Editing a nanobody against an IrrE N-terminal-like domain

The nanobody studied here covers a surface of strands and loops on an IrrE N-terminal-like domain-containing protein from Brevibacterium. Nonpolar side chains line the strands, while the neighboring loops mix nonpolar, polar and charged groups. None of these binders has been made or tested, and all structures and outcomes are computed.

Target sequence: MKNLFALAESKGIKVQEVQLRAFRGFYVKEVKIIVVSSLLNTAQKRTTLAHELGHAHYGDEAVLDQPMHEWQERRADEWAAQFLIAPQQYAEAESLHGPHPGAIAQHLNVTRELTEVWQTLIRKAA

Starting nanobody: QVQLQESGGGLVQAGGSLRLSCAASGNISDDDFNGWYRQAPGKEREFVAAIINEDYTFYADSVKGRFTISRDNAKNTVYLQMNSLKPEDTAVYYCASRNGRYWGQGTQVTVSS

Predicted complex (target, then binder):
């Protein structure tokens, strides 16, 4: 969390926790704010904040076009995975727990879904 | 899908007041980020105010203390009460939902000196 808050601050982005039941979070470019649900656990908050910082990194604006929206979401997830999960950290977690994304996610304090994104990125090979 | 319809714009003298309304229909959540944006001729669109639920409000510095955003969840309507209006507030005002994914058609506000 501290590294993520420092990154947000360096970009002039305010991070605010709000009790959201329908969403995990969102980024509002024109206001320079990230909202994260106060109902999330630590792994979910880390993952959500990194995802929204991914949107900030790319300068994403909300779009009506569904394929474009889905591409923006994938790109933000990929950014978050690379930011939160270093290859060495992943290798250490995998050596302890096997290639099981749930166990690795728990070790890395991120969501299982983000771990799966990271695994997919490795299979693509740069 | 969400549909947004603004109303309440018009011509007003400096120092006057207007209340804008944004009626929303379709698949709506109380958690949606509902906001007002404005665009004056020859300028970029700028953020004015936003609300999440009925409790969390956000304002541009240029309108703090003069404008108040509120929401009636039973009517799915967001209001922007604009007081102490200045010629600089002249613009087309747009309401938006889901962080700008859905937009209304806009309503003109003209503040004469």
């Amino acid at each position: 969390m501290k590294n993520l808050f420092a990154l947000a601050e360096s970009k002039g982005i305010k991070v605010q926790e709000v009790q959201l039941r329908a969403f995990r979070g969102f980024y509002v470019k024109e206001v320079k704010i990230i909202v994260v649900s106060s109902l999330l656990n630590t792994a979910q908050k880390r993952t959500t904040l990194a995802h929204e910082l991914g949107h900030a990194h790319y300068g994403d604006e909300a779009v009506l076009d569904q394929p474009m929206h889905e591409w923006q979401e994938r790109r933000a997830d990929e950014w978050a995975a690379q930011f939160l999960i270093a290859p060495q950290q992943y290798a250490e977690a995998e050596s302890l727990h096997g290639p099981h994304p749930g166990a690795i996610a728990q070790h890395l304090n991120v969501t299982r879904e983000l771990t799966e994104v990271w695994q997919t990125l490795i299979r693509k090979a740069a | 899908q969400v549909q947004l319809q603004e109303s309440g714009g018009g011509l007003v003298q400096a120092g006057g007041s207007l209340r804008l309304s944004c009626a929303a229909s379709g698949n709506i959540s109380d958690d949606d980020f509902n906001g007002w944006y404005r665009q004056a001729p020859g300028k970029e669109r700028e953020f004015v105010a936003a609300i999440i639920n009925e409790d969390y409000t956000f304002y541009a510095d240029s309108v703090k203390g003069r404008f108040t955003i509120s929401r009636d969840n039973a009517k799915n309507t967001v209001y922007l009460q604009m007081n102490s209006l200045k010629p600089e507030d002249t613009a087309v005002y747009y309401c938006a939902s889901r962080n700008g994914r859905y937009w209304g058609q806009g309503t003109q506000v003209t503040v004469s000196s």

Residues are numbered sequentially along each chain, without an antibody numbering scheme. At the outset, binder Asp32 and Phe33 in CDR1, the first binding loop, rest on target Phe23 and Phe26, respectively. In CDR2, Ile52, Tyr56 and Phe58 meet target Val35, Val18 and Ile33. Framework Phe47 lies against target Glu30 and Val31, and Arg101 in CDR3 reaches target Gln66 and His69. All edits are to the binder, and each mutant is compared with the parent sequence, the best design up to that point.

Incorporating Asp31→Val in CDR1 and Asn53→Lys in CDR2 is predicted to reduce affinity. Asp31 originally grazes target Arg21 and Phe23, and Asn53 grazes target Val18 and Gln19. The mutant has no reliable pose, so its contacts are unknown. Removing a negative charge and adding a positive one near target Arg21 may be unfavorable.

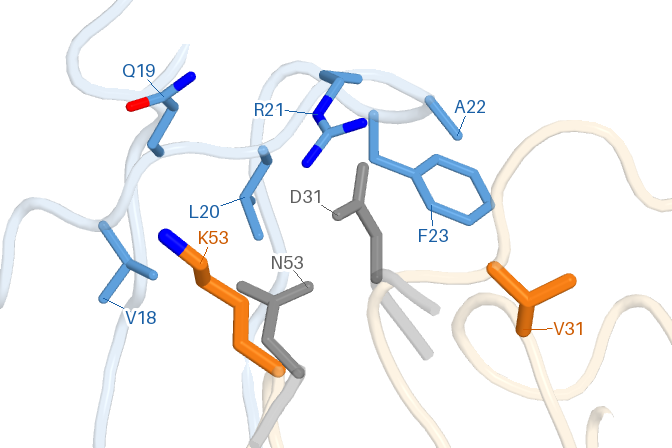
Asp31→Val and Asn53→Lys beside target Val18 through Phe23, with old side chains gray, new ones orange and target residues blue. In every panel, a dashed line is a polar contact in that particular model; the text counts only contacts that most of the models share.

Relative to the parent sequence, Ser29→Arg in CDR1 with Ile52→Ser in CDR2 makes a far poorer predicted binder. Ser29 has no consistent contact, whereas Ile52 leans on target Val35. Again the mutant cannot be placed with confidence. A small polar serine plausibly leaves a nonpolar patch uncovered, though the arginine may share the blame.

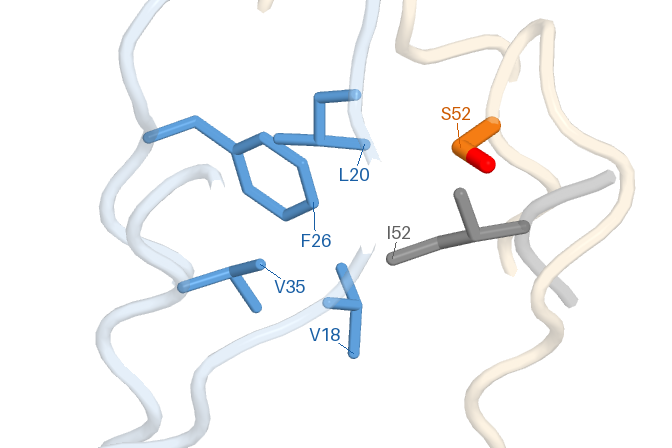
Ile52→Ser with target Val18, Leu20, Phe26 and Val35.

The computed outcome of Gly100→Leu in CDR3 is essentially no change. Glycine only brushes target Ala62, and leucine settles against it. There is room for a larger side chain, but this small contact does not earn the edit a place.

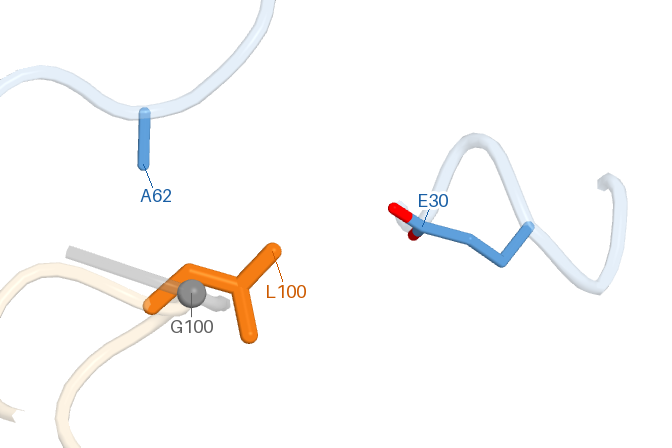
Gly100→Leu with target Glu30 and Ala62.

Arg98→Met, also in CDR3, probably makes no real difference to modelled affinity. Arginine has no steady partner, while methionine lies against target Phe23. Its flexible nonpolar chain suits an aromatic ring, yet no benefit follows, and the parent sequence stays.

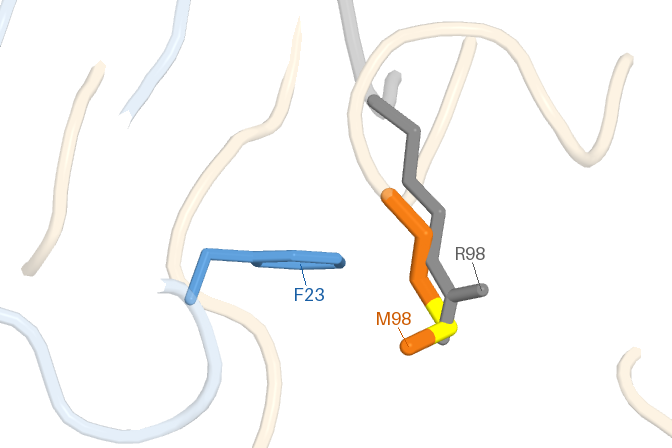
Arg98→Met beside target Phe23.

Incorporating Asp31→Arg in CDR1 and Asn99→Phe in CDR3 is expected to reduce affinity sharply. In the parent sequence, Asn99 skims target Tyr27, Val28 and Ala62, and the mutant yields no trustworthy pose. Reversing the charge at position 31 could repel target Arg21, but this pair cannot tell us what either edit does alone.

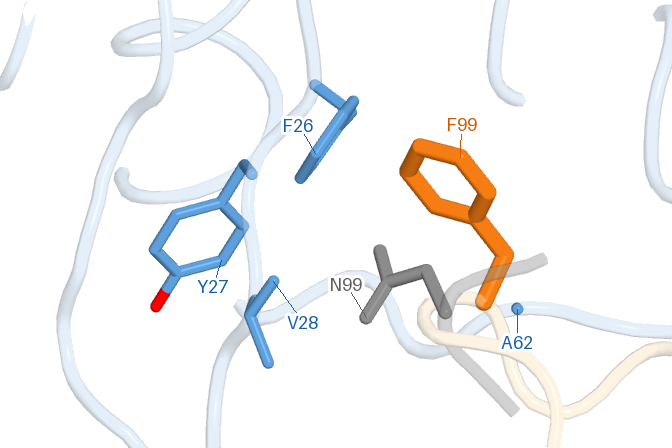
Asn99→Phe near target Phe26, Tyr27, Val28 and Ala62, with the mutant laid onto the earlier design's pose.

Relative to the parent sequence, Arg101→Leu in CDR3 gives an equivalent predicted binder. Leucine keeps the contact with target His69 but cannot form arginine's hydrogen bond to target Gln66. Elsewhere, binder Phe58 picks up target Val31. The hydrogen bond appears dispensable, perhaps because water competes for it.

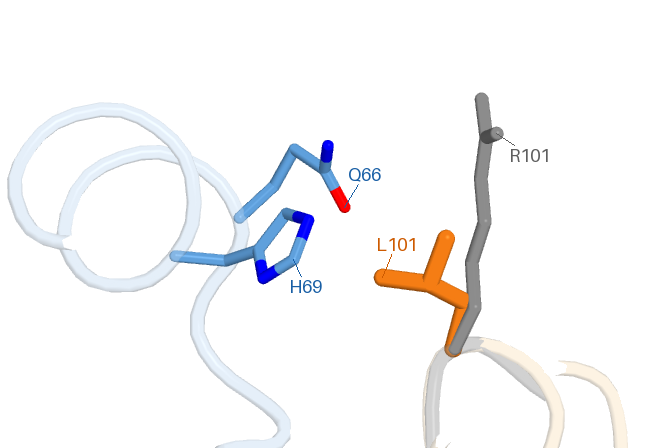
Arg101→Leu with target Gln66 and His69, the old binder laid onto the new pose.

For Arg101→Gly with Tyr102→Leu in CDR3, the predicted outcome is little change. Glycine loses target His69 and scarcely reaches target Gln66, and neither residue at position 102 holds a contact. Binder Phe58 again gains target Val31, while Trp103 meets target Ala62 and hydrogen bonds to the backbone of target Val63. These gains may offset the loss, or Arg101 may simply contribute little.

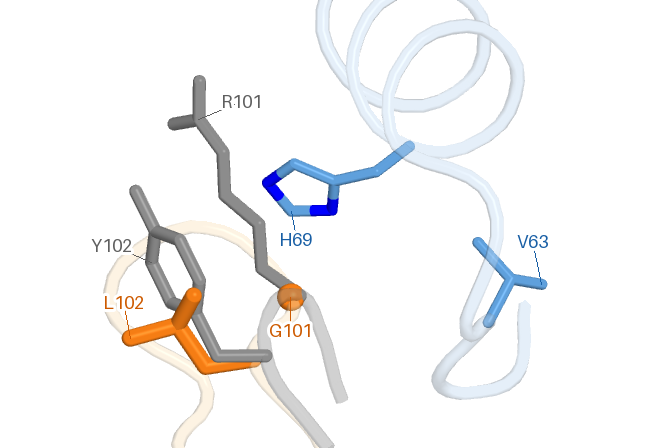
Arg101→Gly and Tyr102→Leu with target Val63 and His69, the old binder laid onto the new pose.

Phe33→Leu in CDR1 with Asn99→Ile in CDR3 probably leaves modelled affinity where it is. Leu33 retains target Phe26 and adds target Phe23, and Ile99 also reaches target Phe26. Binder Ile52 gains target Val18, while Arg101 leaves target His69. Aliphatic chains evidently fit against these rings, but without a net advantage, so the starting design remains the parent sequence.

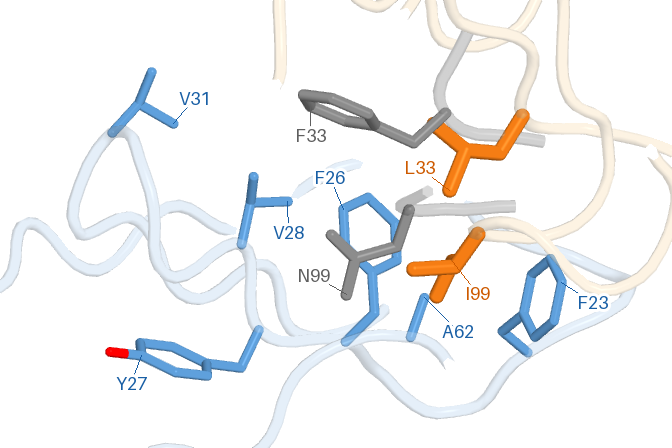
Phe33→Leu and Asn99→Ile near target Phe23, Phe26, Tyr27 and Val28.

Incorporating Phe58→Leu in CDR2 is predicted to boost affinity. Phenylalanine presses on target Ile33, whereas leucine makes only light contact with target Val28, Val31 and Ile33. Binder Glu44 also comes near the like-charged target Glu61. These contacts do not explain the gain, although a smaller side chain may let the surfaces settle together more easily. The mutant becomes the parent sequence.

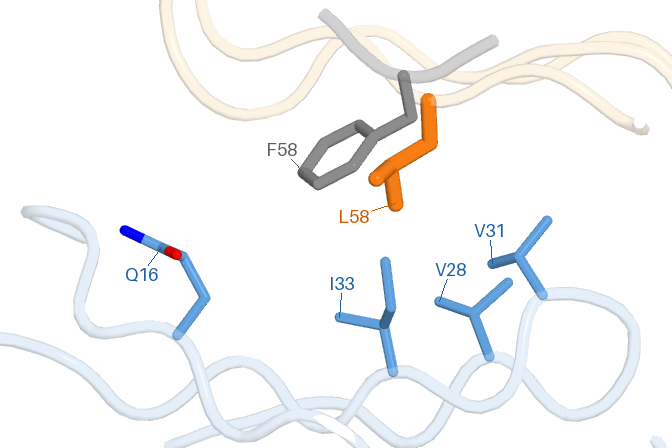
Phe58→Leu with target Gln16, Val28, Val31 and Ile33.

Relative to this new parent sequence, Phe33→Val in CDR1 with Gly100→Ser in CDR3 makes a poorer predicted binder. Valine still meets target Phe26, but serine loses glycine's faint contact with target Ala62. Since leucine was tolerated at position 33 in another pair, valine may be too short to cover the ring well. A cost from the polar serine is also possible.

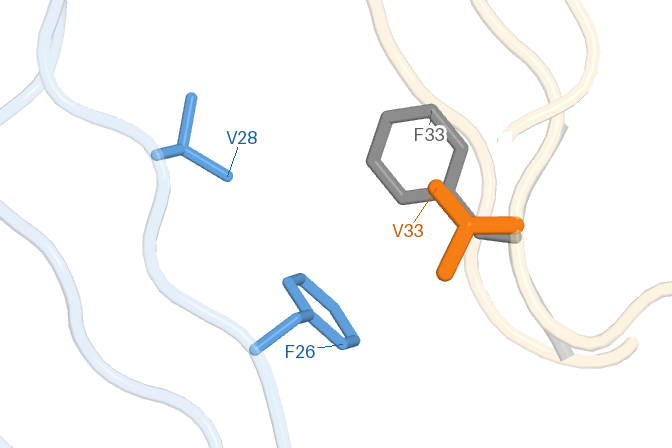
Phe33→Val with target Phe26 and Val28.

The computed outcome of Arg98→His with Asn99→Phe in CDR3 is an improvement. In the current parent sequence, Arg98 rests on target Phe23 and Asn99 on target Phe26. Histidine largely withdraws, and Phe99 now contacts both rings. Binder Ile52 gains target Val18, Asp32 loses its packing on target Ala22, and Glu44 moves away from target Glu61. Aromatic packing is an attractive explanation, though the edits are not separated. The result also casts suspicion on Arg31 in the earlier Phe99 mutant. Both edits are carried forward.

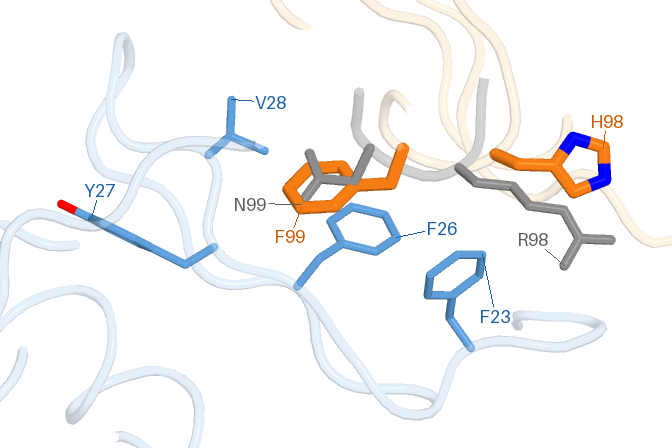
Arg98→His and Asn99→Phe with target Phe23, Phe26, Tyr27 and Val28.

Asn53→Met in CDR2 probably has no real effect on predicted affinity. Asparagine by now hydrogen bonds to the backbone of target Gln19, and methionine exchanges that bond for packing on target Val18, Leu20 and Arg21. Binder Asp32 regains target Ala22 as Ile52 loses target Val18. The trade appears even, and Asn53 stays.

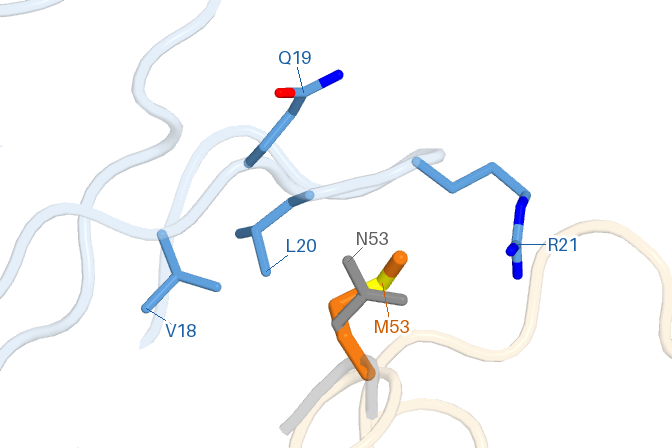
Asn53→Met with target Val18, Gln19, Leu20 and Arg21.

Incorporating Asp55→Gly in CDR2 and Gly100→Leu in CDR3 is expected to raise affinity. Position 55 has no lasting contact before or after. Gly100 grazes target Leu64, whereas leucine lies on target Ala62, and binder Ile52 loses target Val18. Leu100 made the same contact without benefit in the starting design. Glycine may therefore help by easing the CDR2 turn, or leucine may count for more beside Phe99. Both edits join the parent sequence.

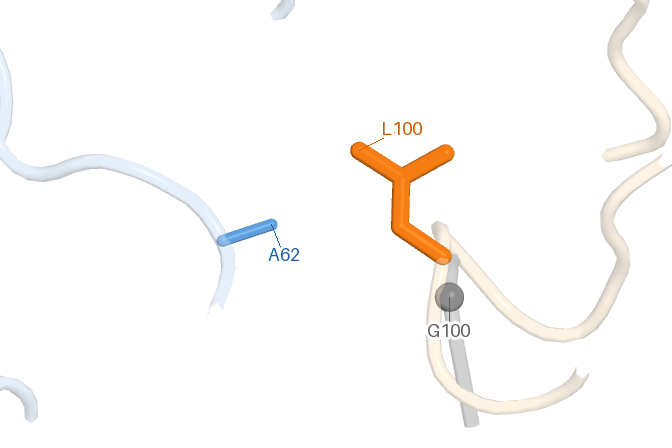
Gly100→Leu beside target Ala62.

Relative to the parent sequence, Asn53→Gly with Tyr56→Leu in CDR2 gives a comparable predicted binder. Asn53 here hydrogen bonds to target Arg21 and the backbone of target Gln19, and also packs on that arginine. Glycine gives this up and merely skirts target Val18, Gln19 and Leu20, but binder Glu54 moves against target Gln19. Leu56 preserves tyrosine's contacts with target Gln16 and Val18, suggesting that nonpolar bulk is sufficient there. Neither edit is retained.

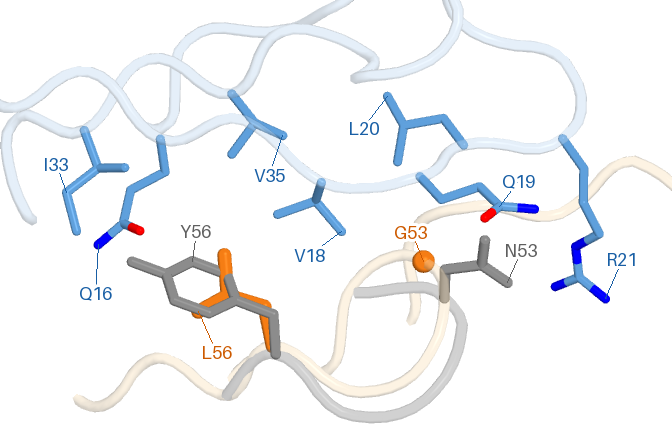
Asn53→Gly and Tyr56→Leu near target Gln16, Val18, Gln19, Leu20 and Arg21.

The predicted outcome of Asp31→Tyr with Asp32→Glu in CDR1 is a loss. The backbone of Asp31 hydrogen bonds to target Arg21, but Tyr31 has no stable contact. Glu32 keeps aspartate's bonds to the backbone of target Arg21, Ala22 and Phe23, while its packing shifts from Phe23 to Ala22. Binder Asp30 loses target Ala22, and Asn53 loses its bond to target Arg21. Binder His98 gains target Phe23 and Arg71 moves away from target Arg21, apparently too little compensation. The larger side chains may disturb a close fit between the loops.

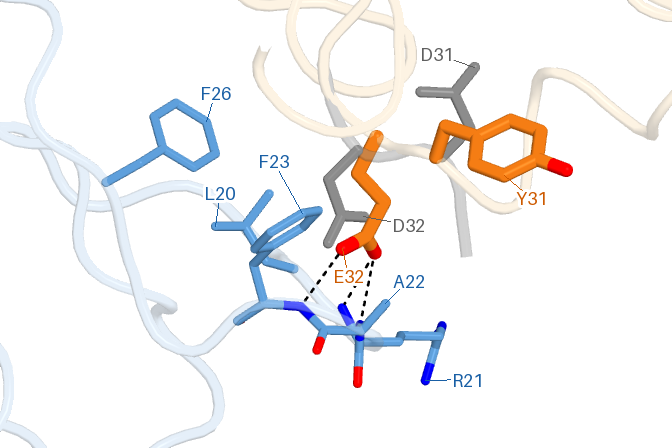
Asp31→Tyr and Asp32→Glu with target Leu20, Arg21, Ala22, Phe23 and Phe26.

Asn53→Gly in CDR2 with Phe99→Tyr in CDR3 is probably neutral for modelled affinity. Phe99 touches target Phe23, Phe26 and Tyr27. Tyrosine keeps Phe26, loses Phe23 and hydrogen bonds to the backbone of Tyr27. Gly53 again surrenders asparagine's bonds, while binder Glu54 packs on target Gln19 and forms a backbone hydrogen bond with it. Binder Leu58 gains target Ile33. These exchanges seem to balance, and the parent sequence stands.

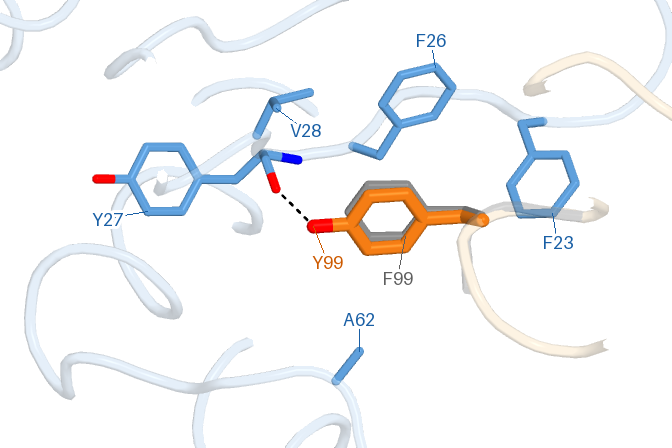
Phe99→Tyr with target Phe23, Phe26, Tyr27, Val28 and Ala62.

Incorporating Tyr56→Asn in CDR2 and Phe99→Leu in CDR3 is predicted to lower affinity greatly. Asn56 keeps target Val18 but loses target Gln16, and Leu99 keeps target Phe23 and Phe26 but loses target Tyr27. Although binder Asp32 gains packing on target Ala22, Asp30 loses it, and Asp31 and Asn53 both lose their bonds to target Arg21. Shrinking both aromatic residues may loosen the whole interface, but their shares of the loss are unknown.

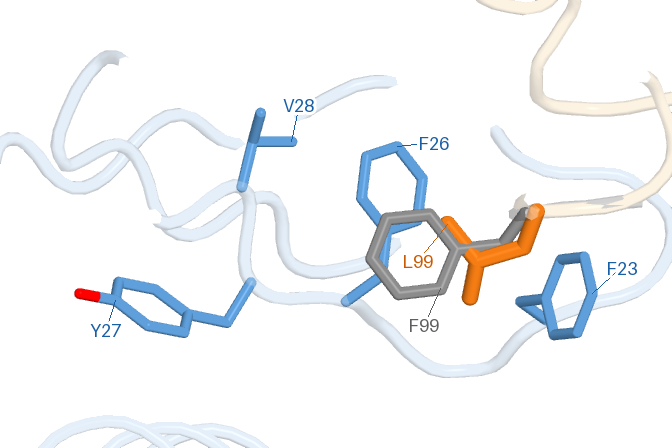
Phe99→Leu with target Phe23, Phe26, Tyr27 and Val28.

Relative to the parent sequence, Asn53→Gly with Glu54→Asp in CDR2 makes a better predicted binder. Glycine once more gives up asparagine's hydrogen bonds. Where Glu54 only brushes target Arg21, Asp54 packs on target Gln19 and bonds to it backbone to backbone. Binder Asp32 gains a salt bridge with target Arg21, and Leu58 packs on target Ile33. Contact between position 54 and target Gln19 also appeared in the neutral Gly53 mutants, so glycine may permit the approach while the shorter aspartate improves the fit. Both edits are kept.

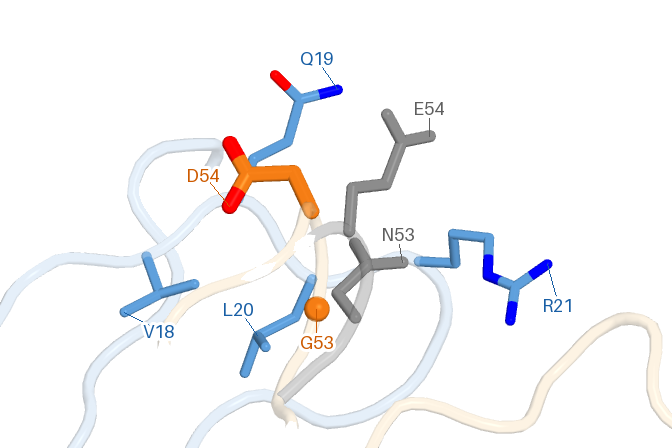
Asn53→Gly and Glu54→Asp with target Val18, Gln19, Leu20 and Arg21.

This mutant is the best design overall, with a confidently modelled interface and far better predicted binding than the start. It carries Asn53→Gly, Glu54→Asp, Asp55→Gly, Phe58→Leu, Arg98→His, Asn99→Phe and Gly100→Leu.

Final nanobody: QVQLQESGGGLVQAGGSLRLSCAASGNISDDDFNGWYRQAPGKEREFVAAIIGDGYTLYADSVKGRFTISRDNAKNTVYLQMNSLKPEDTAVYYCASHFLRYWGQGTQVTVSS

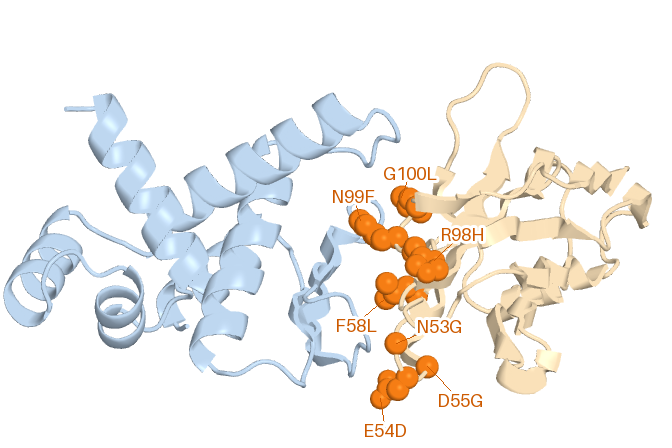
The final complex, with the target pale blue, the binder pale orange and side chains that differ from the start as orange spheres.

The predictions favor a binder that covers this target's nonpolar surface and hydrogen bonds to the adjoining loop. Target Phe23 and Phe26 are best met by an aromatic residue at binder position 99, with Phe33 and Ile52 also against Phe26. Along the strands, Ile52 covers target Val35, tyrosine or leucine at 56 covers target Gln16 and Val18, and leucine is preferred to phenylalanine at 58, beside target Val28 and Ile33. Binder Phe47, Leu100 and Trp103 extend the contact to target Val31, Ala62 and Leu64.

At the target loop from Gln19 to Phe23, the predictions favor aspartates at binder positions 31, 32 and 54, with glycines flanking Asp54. Asp32 both bonds to the target backbone and pairs with target Arg21. Position 101 appears to matter little. The changes to avoid, all inferred from paired edits, are added positive charge near target Arg21, larger residues at 31 and 32, and small or polar replacements at 33, 52 and 56.